Antibody recognition of a Jeotgalibacillus RNA 2',3'-cyclic phosphodiesterase

The site on this enzyme, an RNA 2',3'-cyclic phosphodiesterase from Jeotgalibacillus, posed a problem of mixed chemistry. Its helices, strands and loops set hydrocarbon side chains among carboxylates and amides, so an antibody Fv had to cover nonpolar surface without stranding polar groups. All structures and changes in binding described here came from computation, not experiment.

Target: MQLEALEMSNPHYFIAAELPADVKEKIEKQKKQWSEKFKFKQWTHMEDLHITLAFLGAADEKEIEQYQRYLKEKIPELPAADLVIERTDYFGREANPRIFWIGPKDELGLQTLYNLVQQIVAKAGGTTEKRPYRPHITLAKKWIGNETFQLPESIQAIDFTVSSVALYRIHPAESPKYEVVARFMMQQ

Starting Fv: VH: EVQLVESGGGLVQPGGSLRLSCAASGYISRYLGMNWVRQAPGKGLEWVGWIKRRNGKTTYAADFKRRFTFSLDTSKSTAYLQMNSLRAEDTAVYYCAKMGSENQNTIPVFDVWGQGTLVTVSS VL: DIQMTQSPSSLSASVGDRVTITCSASQDKYSPYNWYQQKPGKAPKVLIYFADKLQSGVPSRFSGSGSGTDFTLTISSLQPEDFATYYCQQLNARGATFGQGTKVEIK

Modelled complex:
């Protein structure tokens, strides 16, 4: 049984830049309008909106304590990152994408934060990402419409500052499904 | 394909002012920063600061905050460096440089530089 | 606050020599280093970015390596056109810092 297998395995975690509440609300407003038009199997809950920095996969308590220790030490060394979210895009096939997302138009501070987190993962013995970083906020997964998906040109620009990073635990059977285990503030 | 051309250098007395220009041709993403770097005769490269093209936000290296001001004229694709209260140690070639990009992602490197413009501060 | 020190400050070498230049930072700021070449009277030109990625059009005899606070530029077989000054750079959200430069001269 899938639920029994998940309960027998270690919980899954990831590290992400947090979105401010007002930013989540602005995204939710547009996402609601798009969800009336676009036929995706799953739409991200407003409280689950985030920018992933690293997937940790299954981890035990000792590993999570180690990640928390490194994050607590290092995240305060980085200044907050100013971002603008304006880009719409997808992963997968254009006509029937696997993931529909929004993201920033190039931001050095976010790239620096990503690099730090990847170094922490490597130092803790985890597997780092080798592909170029593609910062994004997932809005929806798995196109299930019969028609061809038509990517919107953009979202109305949202300016904000990333001031914190969170370690999240995943609860696959819940909605919202991401629990903040710990939060780490960046330098102001 | 992108080209940067600095201008406005010259001879100026200590205490004087000078405005440098960096004109860009070709496409540069509005999210990329325009950087100023200087090099005194026989010395190394020194970053002066940058200005973001999208919103005009500036960051200056500590030694320059008080006397140097960046600005933009996006209608002319030109960045400016206003230098005030000039000193002999400000004598240098001043370069502008742009942040790199690849597939719409920022690449944190100065991939295109202008030819430089010489500023000489001397009485 | 970050200090970047290149070693050596200058060197003399012959065509065909293997040349190694190191760059060390006083603190890790979590950005990989870039490497630039500058010839007299010219603007700097990028060779290596993200510590080990070769810029388009740069010969494969140039390579970069390193992580954290210690980075290396290597020229595997020095050519006549490689006599120049080389700079490392760290670039992050707070700005850029250059090393003091390494002048490579013909022996």
């Amino acid at each position: 049984m899938q639920l029994e297998a998940l309960e027998m395995s270690n919980p899954h975690y990831f590290i992400a830049a947090e979105l401010p509440a007002d930013v989540k609300e602005k995204i939710e407003k547009q996402k609601k309008q798009w969800s009336e038009k676009f036929k995706f199997k799953q739409w991200t809950h407003m409280e689950d909106l985030h920018i992933t920095l690293a997937f940790l996969g299954a981890a035990d308590e000792k590993e999570i304590e180690q990640y928390q220790r490194y994050l607590k030490e290092k995240i305060p060394e980085l200044p907050a990152a100013d971002l603008v979210i304006e880009r719409t895009d997808y992963f997968g096939r254009e006509a029937n994408p696997r993931i529909f997302w929004i993201g920033p138009k190039d931001e050095l501070g976010l790239q620096t934060l990503y690099n730090l987190v990847q170094q922490i993962v490597a130092k803790a013995g985890g597997t780092t990402e080798k592909r170029p970083y593609r910062p994004h906020i997932t809005l929806a997964k798995k196109w299930i419409g019969n028609e061809t998906f038509q990517l919107p040109e953009s979202i109305q620009a949202i300016d904000f500052t990333v001031s914190s990073v969170a370690l999240y635990r995943i609860h696959p059977a819940e909605s919202p499904k991401y629990e903040v285990v710990a939060r780490f503030m960046m330098q102001q | 394909e992108v080209q940067l051309v600095e201008s406005g250098g010259g001879l100026v007395q200590p205490g004087g002012s000078l405005r440098l220009s960096c004109a860009a041709s070709g496409y540069i993403s509005r999210y990329l920063g325009m950087n100023w770097v200087r090099q005194a005769p026989g010395k190394g490269l020194e970053w002066v600061g940058w200005i973001k093209r999208r919103n005009g936000k500036t960051t200056y290296a500590a030694d320059f905050k008080r006397r140097f001001t960046f600005s933009l004229d996006t209608s002319k694709s030109t960045a400016y460096l206003q230098m005030n209260s000039l000193r002999a140690e400000d004598t240098a070639v001043y370069y502008c440089a742009k942040m790199g990009s690849e597939n719409q992602n920022t690449i944190p490197v100065f991939d295109v530089w202008g030819q430089g413009t010489l500023v000489t501060v001397s009485s | 606050d970050i200090q970047m020190t290149q070693s050596p400050s200058s060197l003399s070498a012959s065509v065909g020599d293997r040349v190694t230049i190191t760059c060390s930072a006083s603190q890790d700021k979590y950005s990989p280093y870039n490497w630039y070449q500058q010839k007299p009277g010219k603007a700097p030109k990028v060779l290596i970015y993200f510590a080990d990625k070769l810029q388009s059009g740069v010969p494969s005899r140039f390579s970069g390596s390193g992580s954290g606070t210690d980075f290396t530029l290597t020229i595997s077989s020095l050519q006549p056109e490689d006599f120049a000054t080389y700079y490392c750079q760290q670039l992050n959200a707070r700005g850029a810092t250059f090393g003091q430069g390494t002048k490579v001269e013909i022996k």

Numbering runs sequentially along each chain, and residues without a heavy-chain or light-chain label belong to the target. Each variant was compared with its parent, the best design up to that point.

1. The first variant combined light-chain Asp28Glu, Tyr30Arg and Asn92Ser. The tyrosine had hydrogen-bonded to Lys74 and Glu77 and rested against Leu78, Leu116 and Gln119, while the other two made only glancing contacts. The variant was inferior by the score and was dropped. It could not be placed reliably on the target; loss of the well-connected ring was a plausible cause, though unproven.

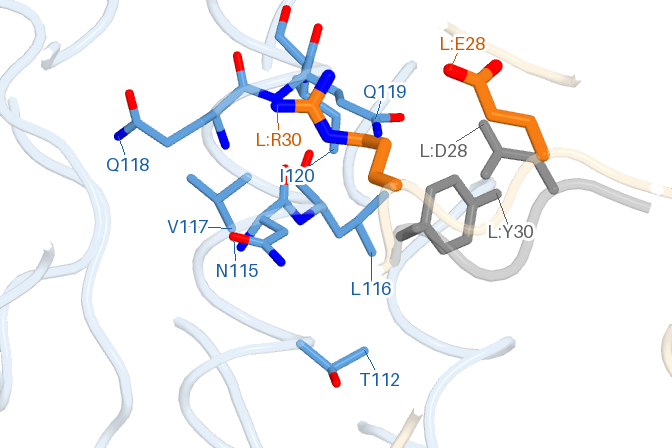
Light-chain Tyr30Arg and Asp28Glu overlaid on the parent's pose near Asn115, Leu116 and Gln119, with old side chains gray, new ones orange and target residues blue. Each close-up shows one of several predicted models, with close polar atoms joined by dashes; some don't hold up in repeat predictions, and the text doesn't count them.

2. Heavy-chain Asn105Gln was joined by light-chain Ser31Gly and Leu91Arg. The asparagine had grazed Arg87, Tyr133 and Arg134, the serine had brushed Thr112 and Asn115, and the leucine had no lasting contact. Predicted affinity was higher, and this became the parent. The glutamine reached loosely to Glu107 and Pro135 as well, and the arginine to Leu108. The heavy-chain Asn103 backbone gained a hydrogen bond to Arg87, but heavy-chain Trp50 left Leu108. These small shifts offered no clear explanation.

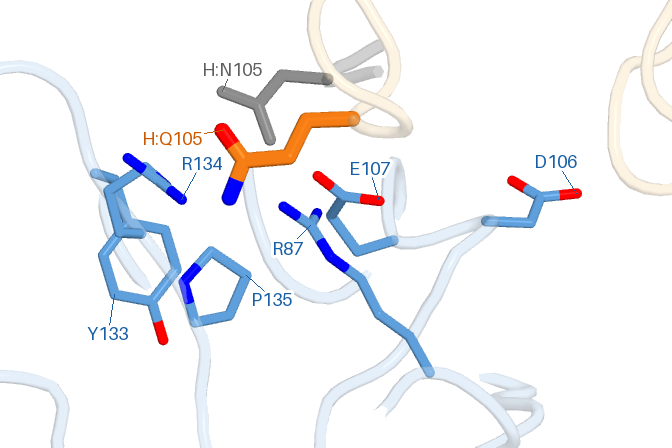
Heavy-chain Asn105Gln beside Arg87, Glu107, Tyr133, Arg134 and Pro135.

3. Next came heavy-chain Gln104Gly and Pro108Phe with light-chain Lys53Arg. The glutamine had lain against Arg87 and hydrogen-bonded to Lys105, the proline had touched Leu108, and the lysine had no steady partner. The variant was superior by the score and was kept. The phenylalanine spread across Asp106, Glu107, Leu108 and Gln111, the arginine met Pro132, and the glycine bonded to Lys105 through its backbone. Heavy-chain Lys52 also gained a salt bridge to Glu107. Broader burial by the ring probably helped, but the credit could not be divided.

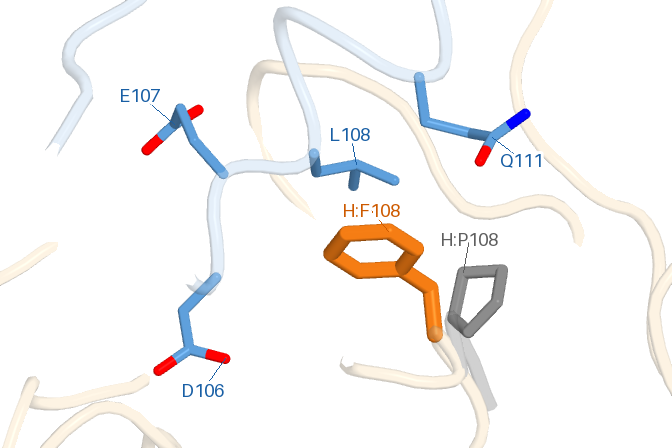
Heavy-chain Pro108Phe against Asp106, Glu107, Leu108 and Gln111.

4. Light-chain Pro32Asn and Arg94Leu replaced a proline resting on Leu108 and an arginine hydrogen-bonded to Gln187. By the model, the variant was more likely to bind, and both were carried forward. The asparagine hydrogen-bonded to Asn115, the leucine settled against Pro79, and the light-chain Ala93 backbone bonded to Thr112. Matching amide to amide and hydrocarbon to hydrocarbon apparently outweighed the hydrogen bonds lost, including those from the heavy chain to Lys105 and Tyr133.

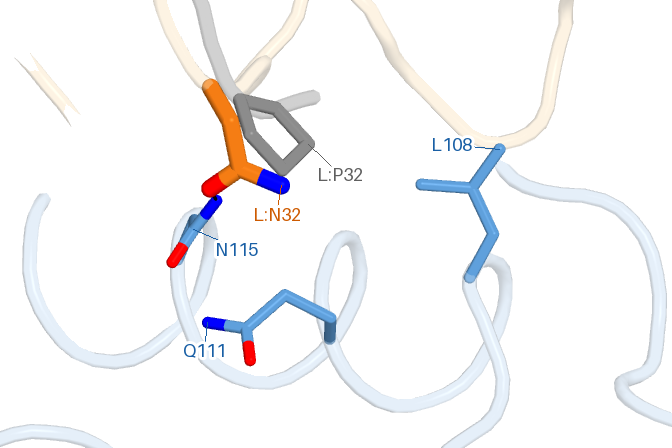
Light-chain Pro32Asn near Leu108, Gln111 and Asn115.

5. Heavy-chain Gln105Leu and Phe108Leu altered a residue skimming Arg87 and Asp106 and the ring covering Asp106, Glu107, Leu108 and Gln111. Predicted affinity was lower, so the parent stood. The first leucine found Pro135, but the second covered only Leu108 and Gln111, and the backbone bond from heavy-chain Thr106 to Asp106 disappeared. A weaker hold on this acidic loop may have been the cost.

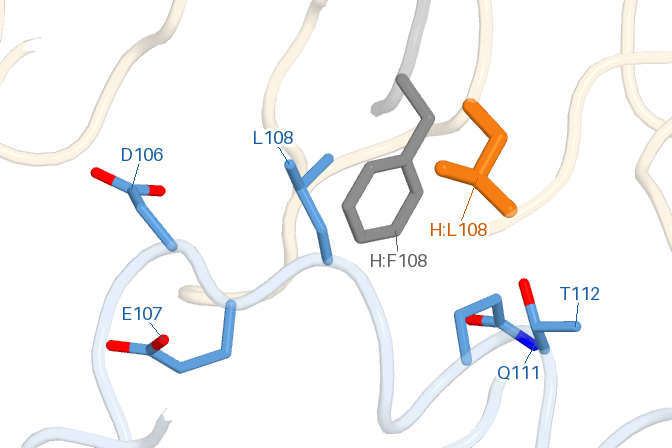
Heavy-chain Phe108Leu beside Asp106, Glu107, Leu108 and Gln111.

6. Heavy-chain Phe108Met, at the same ring, accompanied light-chain Asp28Thr and Lys29His. The aspartate had hydrogen-bonded to Gln119, and the lysine had formed a salt bridge with Glu77. The variant was far less likely to bind, by the model, and was discarded. No dependable arrangement emerged. Methionine lacks a flat face and histidine is mostly uncharged, so several interactions may have failed together.

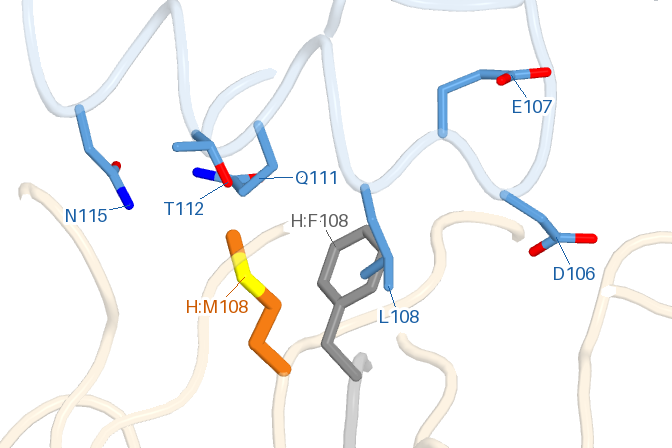
Heavy-chain Phe108Met near Asp106, Glu107, Leu108 and Gln111.

7. Light-chain Gly31Asn and Arg53Glu changed a glycine just within reach of Asn115 and an arginine lying against Pro132. This pair was far inferior by the score and was rejected. Again the binding geometry was uncertain. The asparagine may have crowded the helix, or the charge reversal may have suited this acid-rich site poorly.

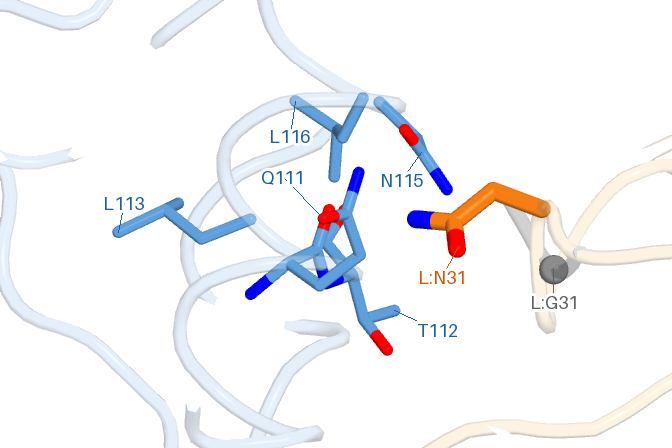
Light-chain Gly31Asn overlaid on the parent's pose near Gln111, Thr112 and Asn115.

8. Heavy-chain Tyr31Leu was paired with heavy-chain Phe108Tyr. The original tyrosine had contacted Val84 and Lys105 and hydrogen-bonded to Glu86, while the phenylalanine had covered Asp106, Glu107, Leu108 and Gln111. Predicted affinity was much lower, and neither was kept. The leucine made no lasting contact. The new tyrosine bonded to the Glu107 backbone but no longer lay against Asp106. Either the lost ring or the added hydroxyl, which is costly to strip of water, could have been responsible.

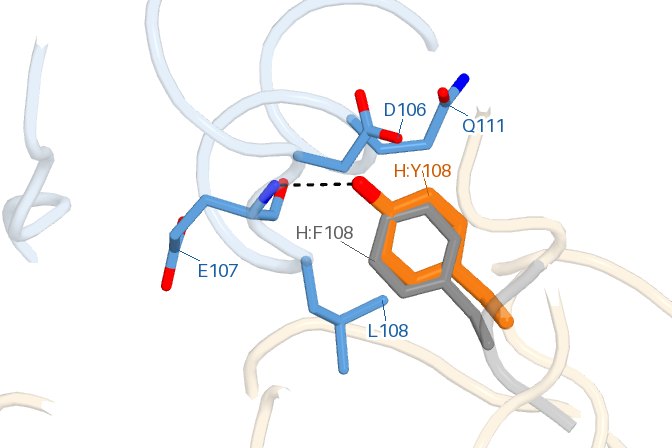
Heavy-chain Phe108Tyr with Asp106, Glu107, Leu108 and Gln111.

9. In heavy-chain Val109Ala and light-chain Arg91Ile, the valine had no steady target contact and the arginine had come to rest on Leu108. The variant proved superior by the score and became the parent. Isoleucine kept that contact, and alanine made none. Covering a leucine without burying a charge may have been favorable, although an indirect effect of the alanine was also possible.

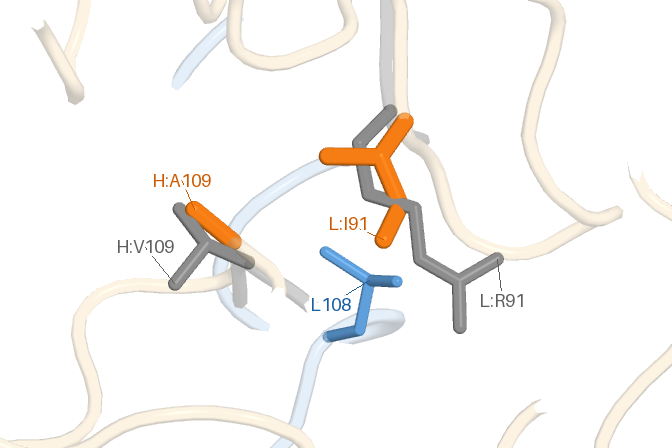
Light-chain Arg91Ile and heavy-chain Val109Ala, shown with Leu108.

10. Heavy-chain Thr106Val and light-chain Ile91Leu preserved side-chain size. The threonine had hydrogen-bonded to Asp106 through both backbone and side chain, and the isoleucine had touched Leu108. Predicted affinity was essentially unchanged, and the parent was retained. Valine kept the backbone bond and leucine still met Leu108, suggesting that neither the hydroxyl nor the exact branching mattered much.

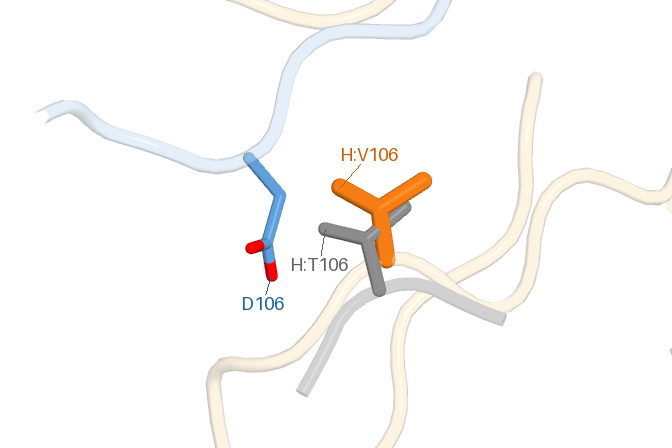
Heavy-chain Thr106Val next to Asp106.

11. Heavy-chain Arg54Val and Lys57Arg replaced the salt-bridge partners of Asp159 and Asp82, respectively; the arginine had also lain against Val84. The variant was about equal by the score and was not adopted. The valine made only faint contact, but heavy-chain Arg30 took over Asp159 and the new arginine kept the bridge to Asp82. Both carboxylates remained paired, which may explain the tolerance.

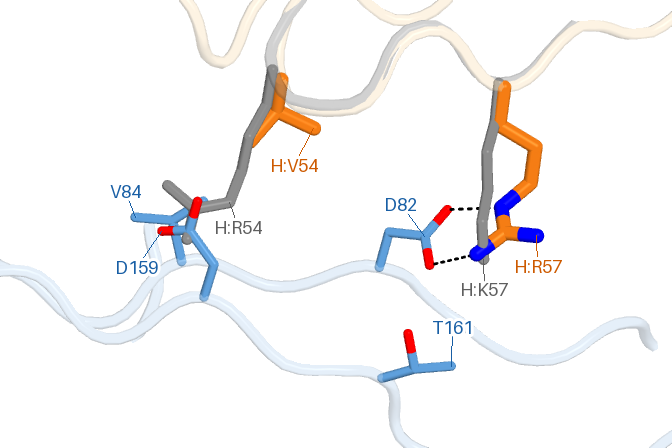
Heavy-chain Arg54Val and Lys57Arg near Asp82, Val84 and Asp159, with the parent overlaid on the variant's pose.

12. Heavy-chain Lys57Glu came with light-chain Tyr30Val. The lysine had paired with Asp82, while the tyrosine had hydrogen-bonded to Glu77 and lain along Asn115, Leu116 and Gln119. By the model, binding was less likely, and the parent stayed. The glutamate put a negative charge beside Asp82. The valine kept the contacts along that helix but lost Glu77. Repulsion and the missing bond were both credible causes.

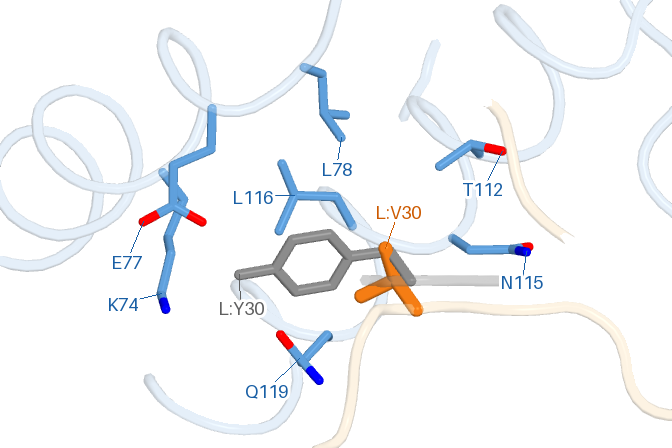
Light-chain Tyr30Val among Glu77, Asn115, Leu116 and Gln119.

13. Heavy-chain Thr106Gln and light-chain Phe50Ser changed the threonine bonded to Asp106 and a ring that scarcely reached Gln111. Predicted affinity stayed about level, so neither was carried forward. The glutamine still touched Asp106 but hydrogen-bonded to Gln111 instead, and the serine had no steady partner. Heavy-chain Arg54 shifted from Val84 and Asp159 toward Asp82 and the Leu83 backbone. The exchanges seemingly balanced.

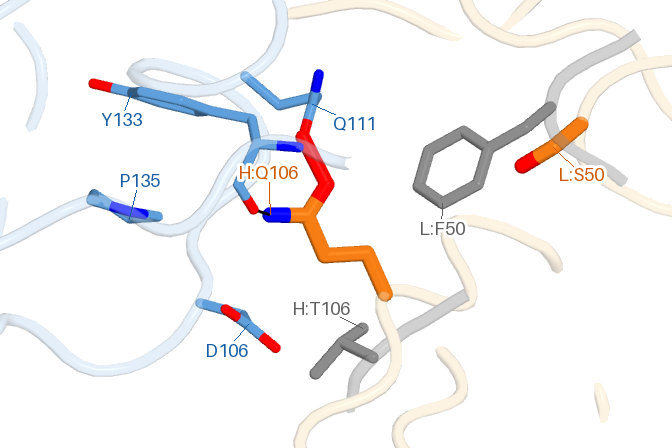
Heavy-chain Thr106Gln and light-chain Phe50Ser near Asp106, Gln111, Tyr133 and Pro135.

14. Light-chain Asn92Val and Leu94Trp replaced an asparagine brushing Leu108 and Thr112 and the leucine on Pro79. The variant was inferior by the score and was set aside. The valine remained marginal, and the tryptophan touched Leu78 as well as Pro79, but light-chain Ala93 no longer nestled against Thr112. The bulky indole may have displaced its neighbor.

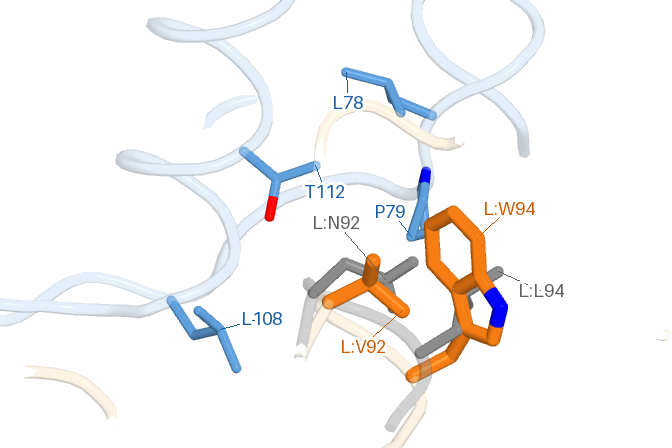
Light-chain Leu94Trp and Asn92Val near Leu78, Pro79, Leu108 and Thr112.

15. Heavy-chain Tyr31Phe was combined with light-chain Gly31Ser, which restored the starting residue. The tyrosine had touched Val84 and Lys105 and hydrogen-bonded to Glu86; the glycine had grazed Asn115. Predicted affinity was higher, and both were kept. The phenylalanine had no steady target contact and the serine only brushed Asn115, so the contacts did not explain the gain. It did suggest that the Glu86 bond was dispensable, and that its loss alone had not sunk variant 8.

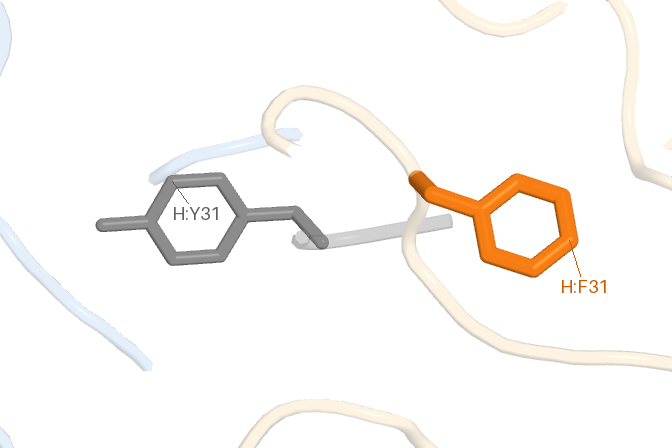
Heavy-chain Tyr31Phe, with the parent overlaid on the variant's pose and no target residue near enough to be drawn.

Variant 15 was the best overall, far superior to the start by the score and with a confidently modelled interface. It retained heavy-chain Tyr31Phe, Gln104Gly, Asn105Gln, Pro108Phe and Val109Ala, and light-chain Pro32Asn, Lys53Arg, Leu91Ile and Arg94Leu.

Final Fv: VH: EVQLVESGGGLVQPGGSLRLSCAASGYISRFLGMNWVRQAPGKGLEWVGWIKRRNGKTTYAADFKRRFTFSLDTSKSTAYLQMNSLRAEDTAVYYCAKMGSENGQTIFAFDVWGQGTLVTVSS VL: DIQMTQSPSSLSASVGDRVTITCSASQDKYSNYNWYQQKPGKAPKVLIYFADRLQSGVPSRFSGSGSGTDFTLTISSLQPEDFATYYCQQINALGATFGQGTKVEIK

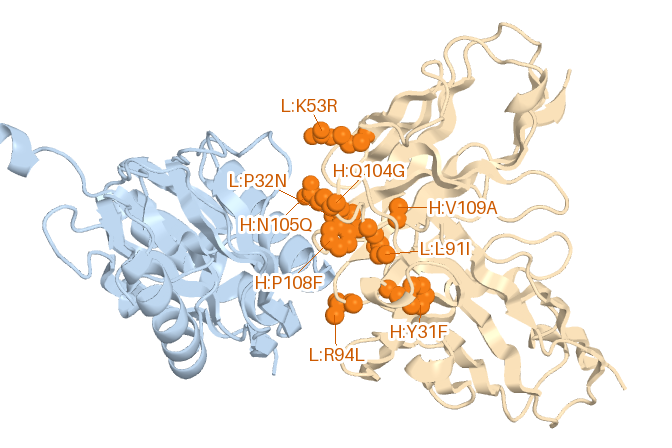
The final complex, with the target pale blue, the binder pale orange and side chains that differ from the start as orange spheres.

The predictions favored nonpolar cover around Leu108, with phenylalanine at heavy-chain 108 and isoleucine or leucine at light-chain 91, and a modest aliphatic group at light-chain 94 against Pro79. Along the helices they favored light-chain Tyr30 reaching Glu77 and Leu116, supported by light-chain Asp28, Lys29 and Asn32 as partners for Gln119, Glu77 and Asn115. The favored designs also set positive charges from heavy-chain 52 and 57 against Glu107 and Asp82, whereas heavy-chain 54 and 106 tolerated change. Since replacements were never tested singly, the cautions were provisional: the predictions disfavored acids at heavy-chain 57 or light-chain 53, excess bulk at light-chain 94, and giving up the phenylalanine at heavy-chain 108 or the tyrosine at light-chain 30.